A tyrosine at the meeting of a loop and a helix, next to an arginine, marked the site studied here on a CoA-binding domain-containing protein from Bacteroidota. The binder was a nanobody (VHH). All structures were computed, and the effects on binding, however plausible, were predictions rather than measurements.

Target sequence: MSKKTLVLGASLKAERYSNIVIHRLRKYNVETVAIGLRPGTIDDVAIDTDLVPYEDVDTVTLYLNPQRQEPYYEYILSLNPNRVIFNPGTENPTFYKKLQNDGVEVEVACTLVMLGTKQY

Starting nanobody sequence: QVQLVESGGGLVQAGGSLRLSCAASERTFSILVMGWFRQAPGKEREFVAAILWYDDFTDYADSVKGRFTISRDNNKNTISLQMNSLKPEDTAVYYCAAGWGGESVGSISDYDHWGQGTQVTVSS

A model of the two together, with the target as the first chain:
Amino acid sequence: MSKKTLVLGASLKAERYSNIVIHRLRKYNVETVAIGLRPGTIDDVAIDTDLVPYEDVDTVTLYLNPQRQEPYYEYILSLNPNRVIFNPGTENPTFYKKLQNDGVEVEVACTLVMLGTKQY
Amino acid sequence: QVQLVESGGGLVQAGGSLRLSCAASERTFSILVMGWFRQAPGKEREFVAAILWYDDFTDYADSVKGRFTISRDNNKNTISLQMNSLKPEDTAVYYCAAGWGGESVGSISDYDHWGQGTQVTVSS
């Protein structure tokens, strides 16, 4: 089953993990949408700069530090994802509680490692 | 804890080649990236090259692109750095490093484990 994924904090810079992860999600045929500060395209994925109300998002993977996550709490909850992944440097226990209260699974893990080890 | 041990440093004439190796004695599933940094006397430690452990992505500092090649052997928990066309400005202590992620592949603050370093000296 496809795990349609929103990458939140996408970057056009090839050396950024938020860029690399989009390439890898698409290599593994994961349906991918992306939000970042600069419009552009990574592989076949456009970066939206607005809070687009995507439908059927299974997974949100975060590439934002905890302070930058605050404006997105309600947006992420509104997407009704099955899980949110907190990559290294994005750990946010305050947000974990909000997600868990809404029945959203919290994973504190590296998305690239999960993809590389077939644990995604 | 991961322990990183570098080898392969030495003295070489300009235009020559060296191959560095780095062995990880133990590795956890949290390690995403391994790489090489270098530090010349009186300078800050700088990024040289990195490779992702579960992917073929590599990145290089502009100063070494086309001359250096990073590779890995997951079965031996090693990475290697093939250094060709060496120049006197490549003289430095080379450090192997490993990290679990963060912002970018080349960001020194995202590397959690460091080797002791191996000296590379390129004579003119």

Residues were numbered sequentially along each chain, not by an antibody scheme. In the starting model, L32 of CDR1 lay against target Y17, C110, L112 and V113. In CDR2, L52 and F57 met target I20, Y54 covered target V113, G116 and T117, and D55 formed a salt bridge with target R24. In CDR3, W100 rested on target P88, while residues 103 to 105 ran along target E15, R16 and Y17. Each variant was built on the best design so far, termed the template, and compared with it.

Once Y54L and E103P were introduced, the predicted interaction weakened sharply. No reliable pose emerged. Y54 had offered a broad ring to the target helix, and E103 had both paired with target R16 and made a backbone hydrogen bond to target Y17. Leucine is smaller than tyrosine, and proline lacks both a charge and an amide hydrogen, so either edit could have been responsible.

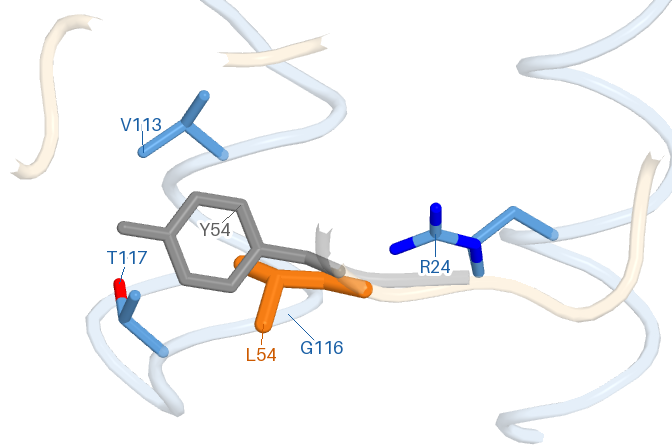
Y54L near target R24, V113, G116 and T117, with the old side chain gray, the new one orange and target residues blue. The close-ups each come from a single predicted structure, whose polar contacts are dashed; the description keeps to bonds found in a majority of the models.

In the presence of D55Q and W100Q, modelled binding appeared greatly diminished. The binder could not be placed with confidence. Glutamine could neither supply the charge that D55 had presented to target R24 nor match the ring of W100 on target P88, but the two effects were not separable.

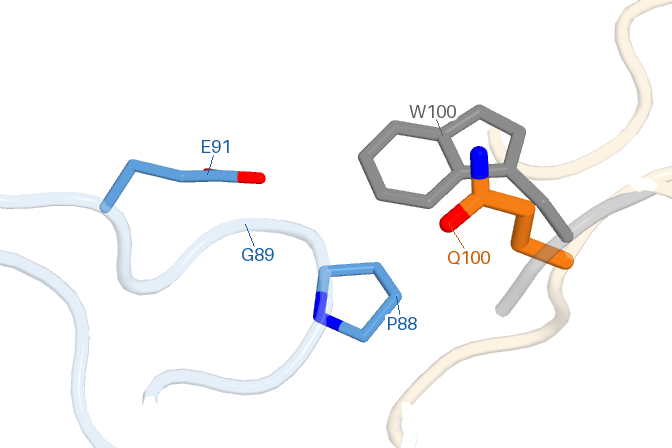
W100Q, laid onto the template's pose, near target P88, G89 and E91.

Predicted binding by the variant carrying D55Y, G101S, E103S and S104G trailed far behind that of the template. Its pose was uncertain. G101 had only grazed the target, and S104 had lain against target E15 and R16. The simplest inference was that removing the acidic partners of both target R24 and R16 cost too much.

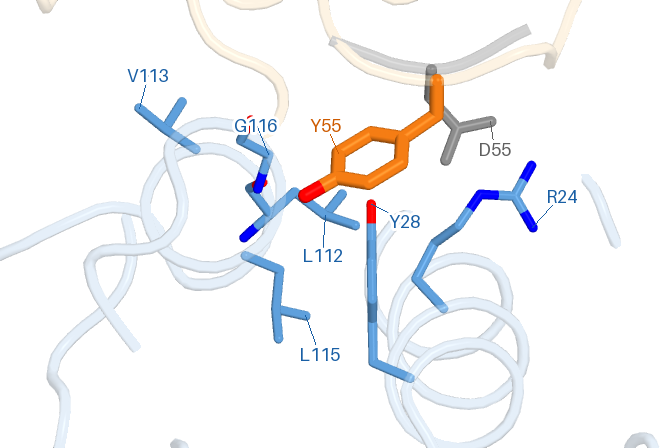
D55Y, laid onto the template's pose, among target residues including R24, Y28 and L115.

When L32M, V33T, F57V and E103L were introduced, computed binding declined steeply. Again, no dependable pose was found. V33 had scarcely reached target Y17, but the other edits reshaped the hydrophobic contact at position 32, shortened the side chain facing target I20 and left target R16 without its acid.

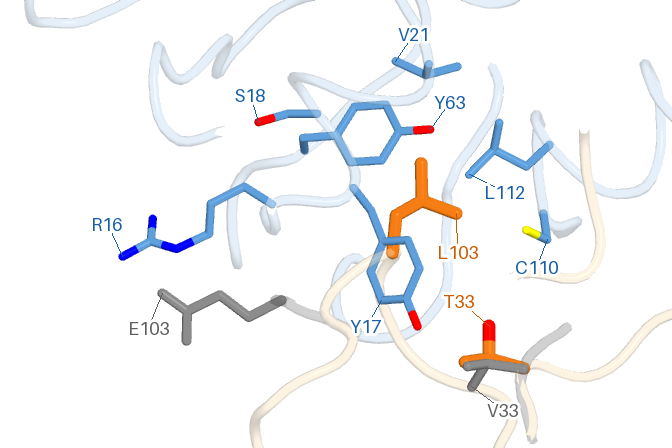
E103L and V33T, laid onto the template's pose, near target R16, Y17 and Y63.

D59L with V105W was predicted to be strongly detrimental. L59 touched target A14 and E15, where D59 had hardly reached. W105 retained valine's backbone hydrogen bond to target E15, added bonds to the backbone of target A14 and E15, and extended to target I20. Binder F57 also gained contacts, although L32 left target V113. This apparently richer interface did not explain the result.

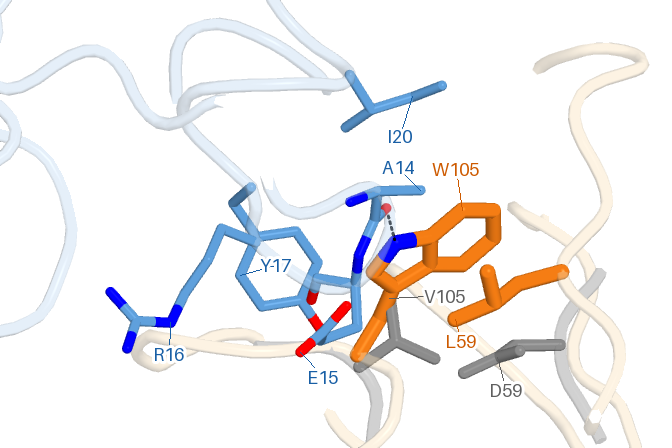
V105W and D59L beside target A14, E15, Y17 and I20.

On the computed evidence, G101I with E103D made little difference to binding. I101 settled on target P88, and binder W100 gained target C110 and V113. The shorter D103 kept the backbone bond to target Y17 but lost the salt bridge to target R16, and binder L32, Y54 and S104 each shed a contact. Gains and losses may have cancelled, and the template was retained.

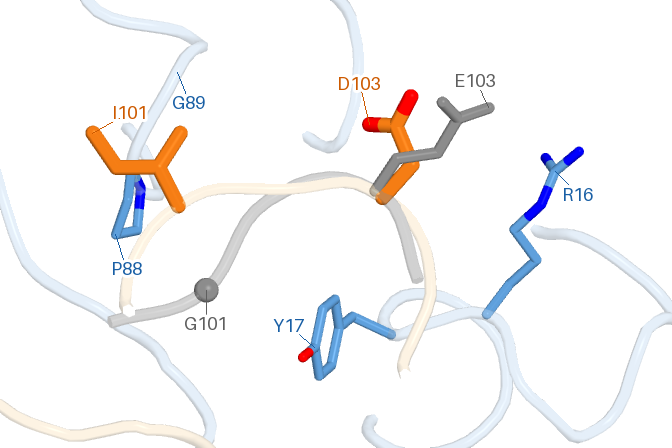
E103D and G101I beside target R16, Y17 and P88.

Once L52N, D59A, G102N and E103V were introduced, the modelled interaction became much weaker. No credible pose remained. D59 and G102 had been marginal contacts, so likelier causes were the polar asparagine facing hydrophobic target I20 and the uncharged valine facing target R16.

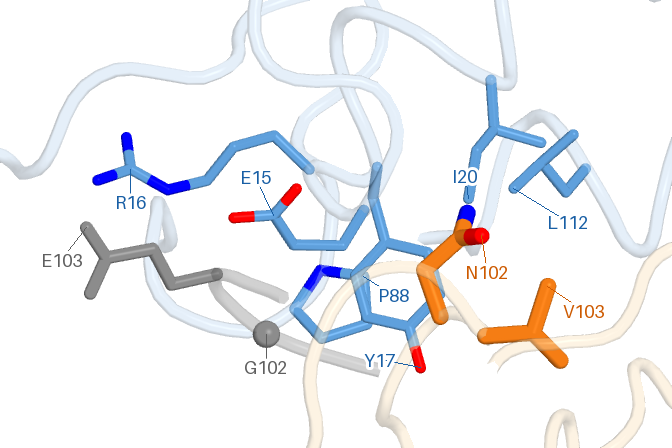
E103V and G102N, laid onto the template's pose, near target R16, Y17 and P88.

In the presence of I31V, G102S and E103D, predicted binding appeared enhanced. Position 31 made no stable contact before or after, and S102, like glycine, only brushed target Y17 and P88, now along with G89. Here D103 preserved both the salt bridge to target R16 and the backbone bond to target Y17, while binder W100 gained target C110. Aspartate may have held the charge pair with less side-chain freedom, although its effect was not isolated. This variant became the template.

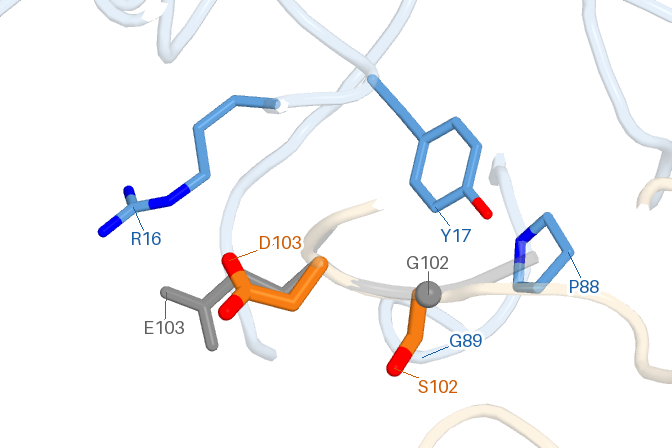
E103D and G102S beside target R16, Y17, P88 and G89.

Computed binding by the variant carrying F29L, L32H, W100K and S102G surpassed that of the template. Position 29 stayed clear of the target, and the restored G102 barely met it. H32 kept only target V113 from leucine's hydrophobic patch. K100 still lay on target P88, presumably through its aliphatic stem, but gave up target C110 and V113. Binder L52 gained target Y17, and Y54 lost target G116. The contacts, mostly losses, did not account for the improvement. All four edits were carried forward.

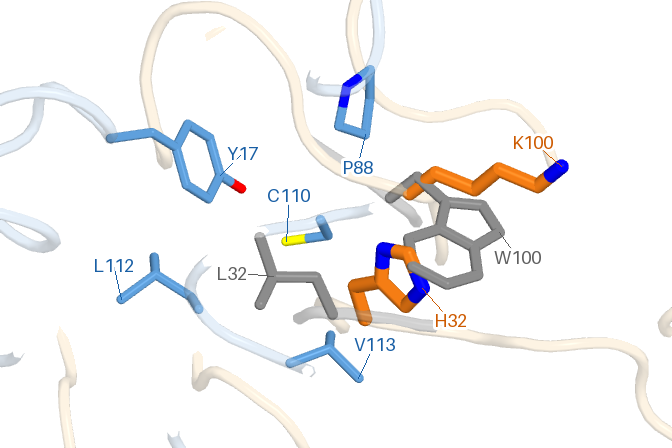
L32H and W100K near target Y17, P88, C110, L112 and V113.

When H32A and G106R were introduced, predicted binding improved. A32 only skimmed target C110 and V113, whereas R106 reached target E15, which glycine had not. Binder Y54 regained target G116 and V105 added side-chain contact with target E15, while L52 drew back from target Y17. A positive charge near the glutamate could have helped, though no salt bridge was seen, as could the room freed by alanine. This variant became the template.

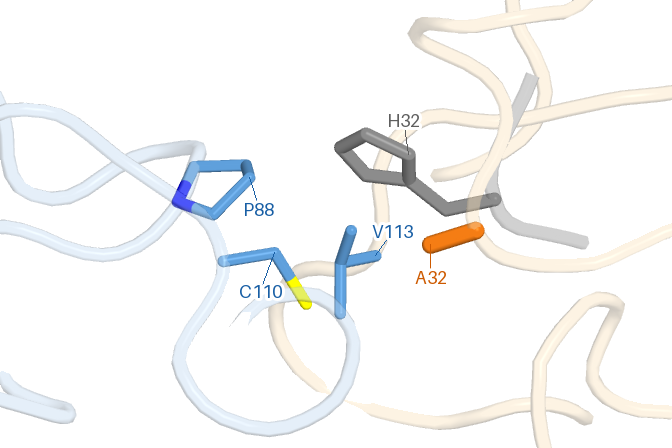
H32A near target P88, C110 and V113.

G102L with S104D was expected to be detrimental to binding. L102 pressed on target P88, which glycine had merely brushed. D104 gained a salt bridge with target R16 but lost serine's hydrogen bond to the backbone of target E15. It also put a negative charge beside that glutamate, which, with the loss of glycine's flexibility, may have outweighed the new pairing.

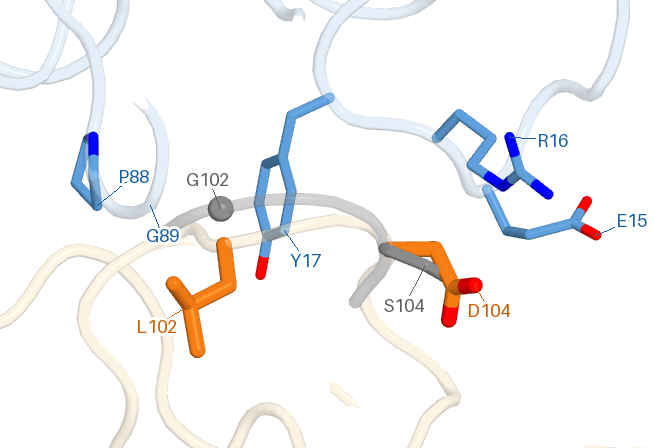
S104D and G102L beside target E15, R16 and P88.

Taken together, A32I, G102W and V105H amounted to a large predicted loss. I32 made fuller contact with target C110 and V113, W102 covered target P88 and G89, and H105 kept valine's contacts while adding a hydrogen bond to the backbone of target E15. Only the contact of binder Y54 with target G116 disappeared. Three larger side chains may have crowded the interface, but the contacts gave no clear explanation.

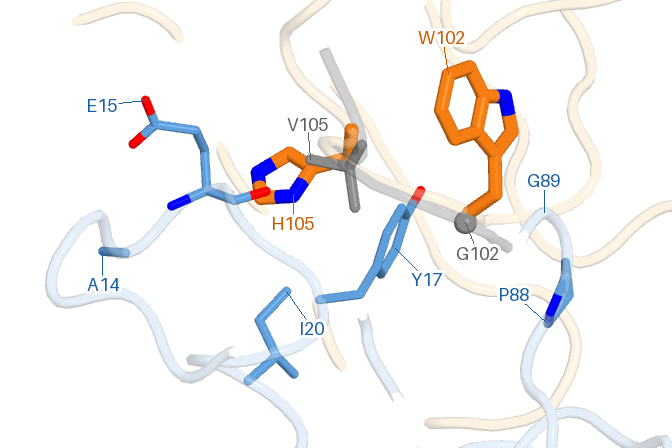
V105H and G102W beside target E15, Y17, P88 and G89.

Once Y54R, G101P and R106K were introduced, the computed interaction weakened severely. The model yielded no trustworthy pose. Arginine put a charge where tyrosine had covered uncharged target V113, G116 and T117, and proline probably constrained CDR3 near target P88. Lysine conserved the charge facing target E15 and seemed the mildest edit.

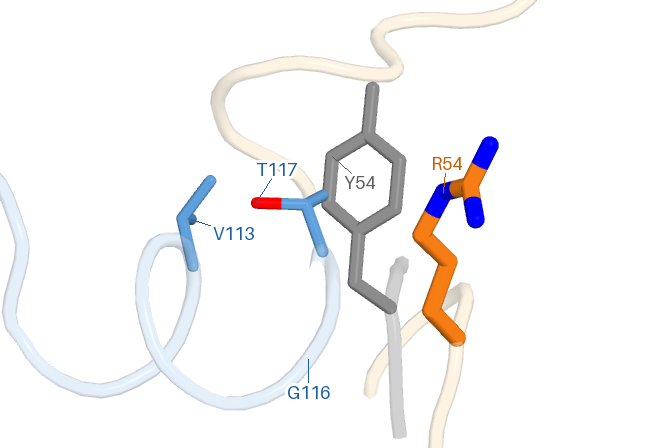
Y54R beside target V113, G116 and T117.

In the presence of D103R and V105P, predicted binding appeared drastically reduced. The pose could not be established. R103 would have set a like charge against target R16, and P105 had no amide hydrogen to offer at the position that had bonded to the backbone of target E15.

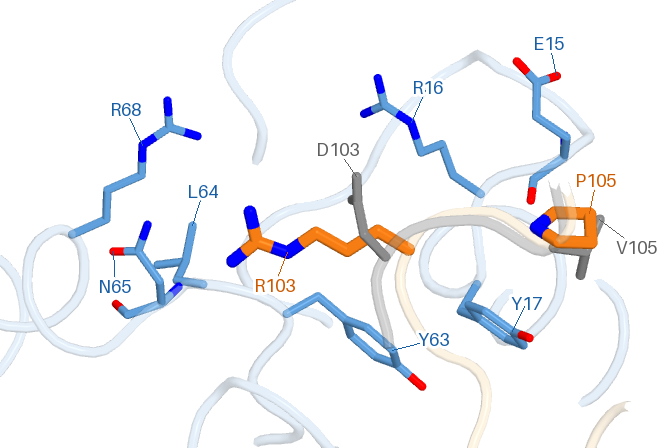
D103R and V105P, laid onto the template's pose, near target E15, R16 and Y17.

Modelled binding by the variant carrying L52T, Y54G, F57Y and G102R fell far short of the template's. G54 lost all of tyrosine's contacts, and binder D55 parted from target R24, which now hydrogen-bonded to T52 and the backbone of binder W53. Y57 kept target I20 and added a bond to the backbone of target A14, while R102 lay on target P88. CDR2 seemed to have rearranged, its new bonds failing to replace the ring and salt bridge.

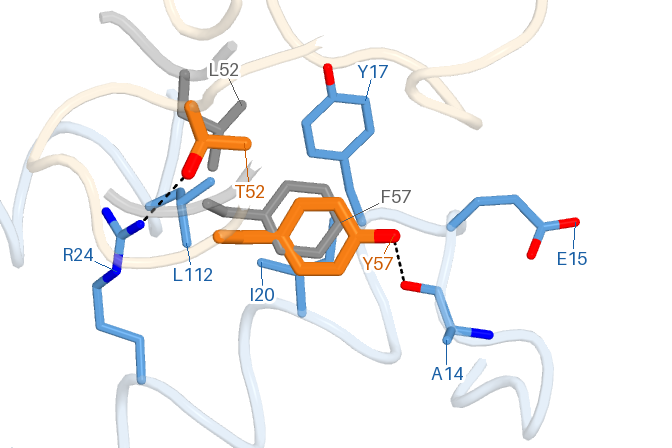
F57Y and L52T near target A14, I20 and R24.

When A32L, D103E and R106G were introduced, restoring three starting residues, predicted binding declined. L32 recovered its hydrophobic patch, and E103 made the same interactions as aspartate. G106 no longer reached target E15, however, and binder S104 lost its hydrogen bond to that residue while gaining contact with target R16. V105 also lost its side-chain contact with target E15. A close hold on this target loop may therefore have mattered more than filling the patch.

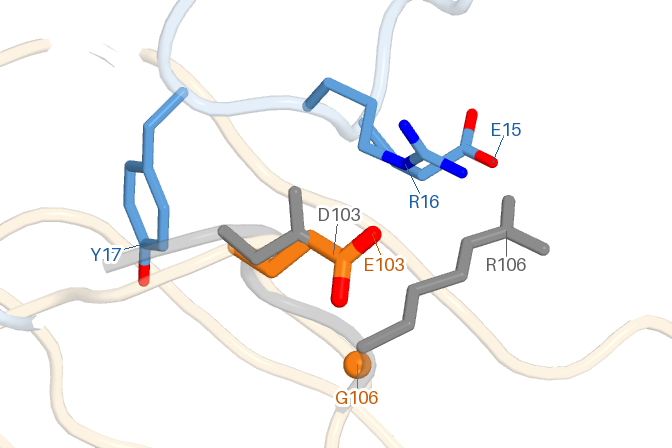
D103E and R106G beside target E15, R16 and Y17.

The best design overall was the template established by H32A and G106R. It differed from the start by F29L, I31V, L32A, W100K, E103D and G106R, had a confidently modelled interface, and was predicted to bind far better.

Final nanobody sequence: QVQLVESGGGLVQAGGSLRLSCAASERTLSVAVMGWFRQAPGKEREFVAAILWYDDFTDYADSVKGRFTISRDNNKNTISLQMNSLKPEDTAVYYCAAGKGGDSVRSISDYDHWGQGTQVTVSS

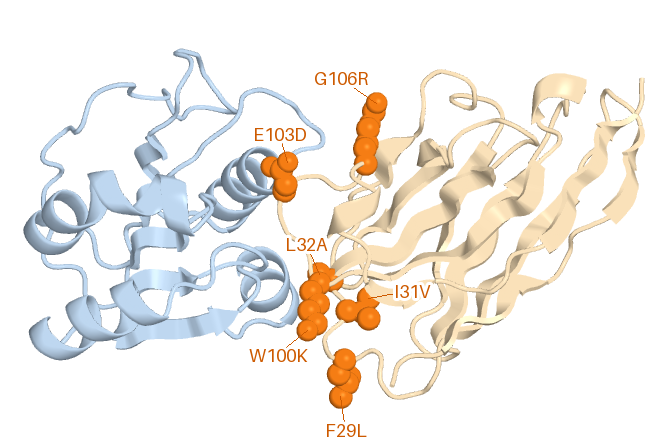
The final complex, with the target pale blue, the binder pale orange and side chains that differ from the start as orange spheres.

Because edits always came in groups, the preferences of individual positions remained inferences. The predictions favored an acid at binder position 103, facing target R16 and bonded through its backbone to target Y17; every variant without one lost its pose. Beside it, they favored a small hydrogen-bonding S104, a compact V105 and a long, basic R106, all gathered on target E15. In CDR2 they favored the ring of Y54 over target V113, G116 and T117, the acid of D55 against target R24, and hydrophobic F57 on target I20. Lysine sufficed at position 100 against target P88, and alanine at position 32. The edits to avoid, by the same predictions, were those that removed either acid or the ring at 54, put proline in CDR3, or added bulk at 102 or 105, even where that bulk created more contacts.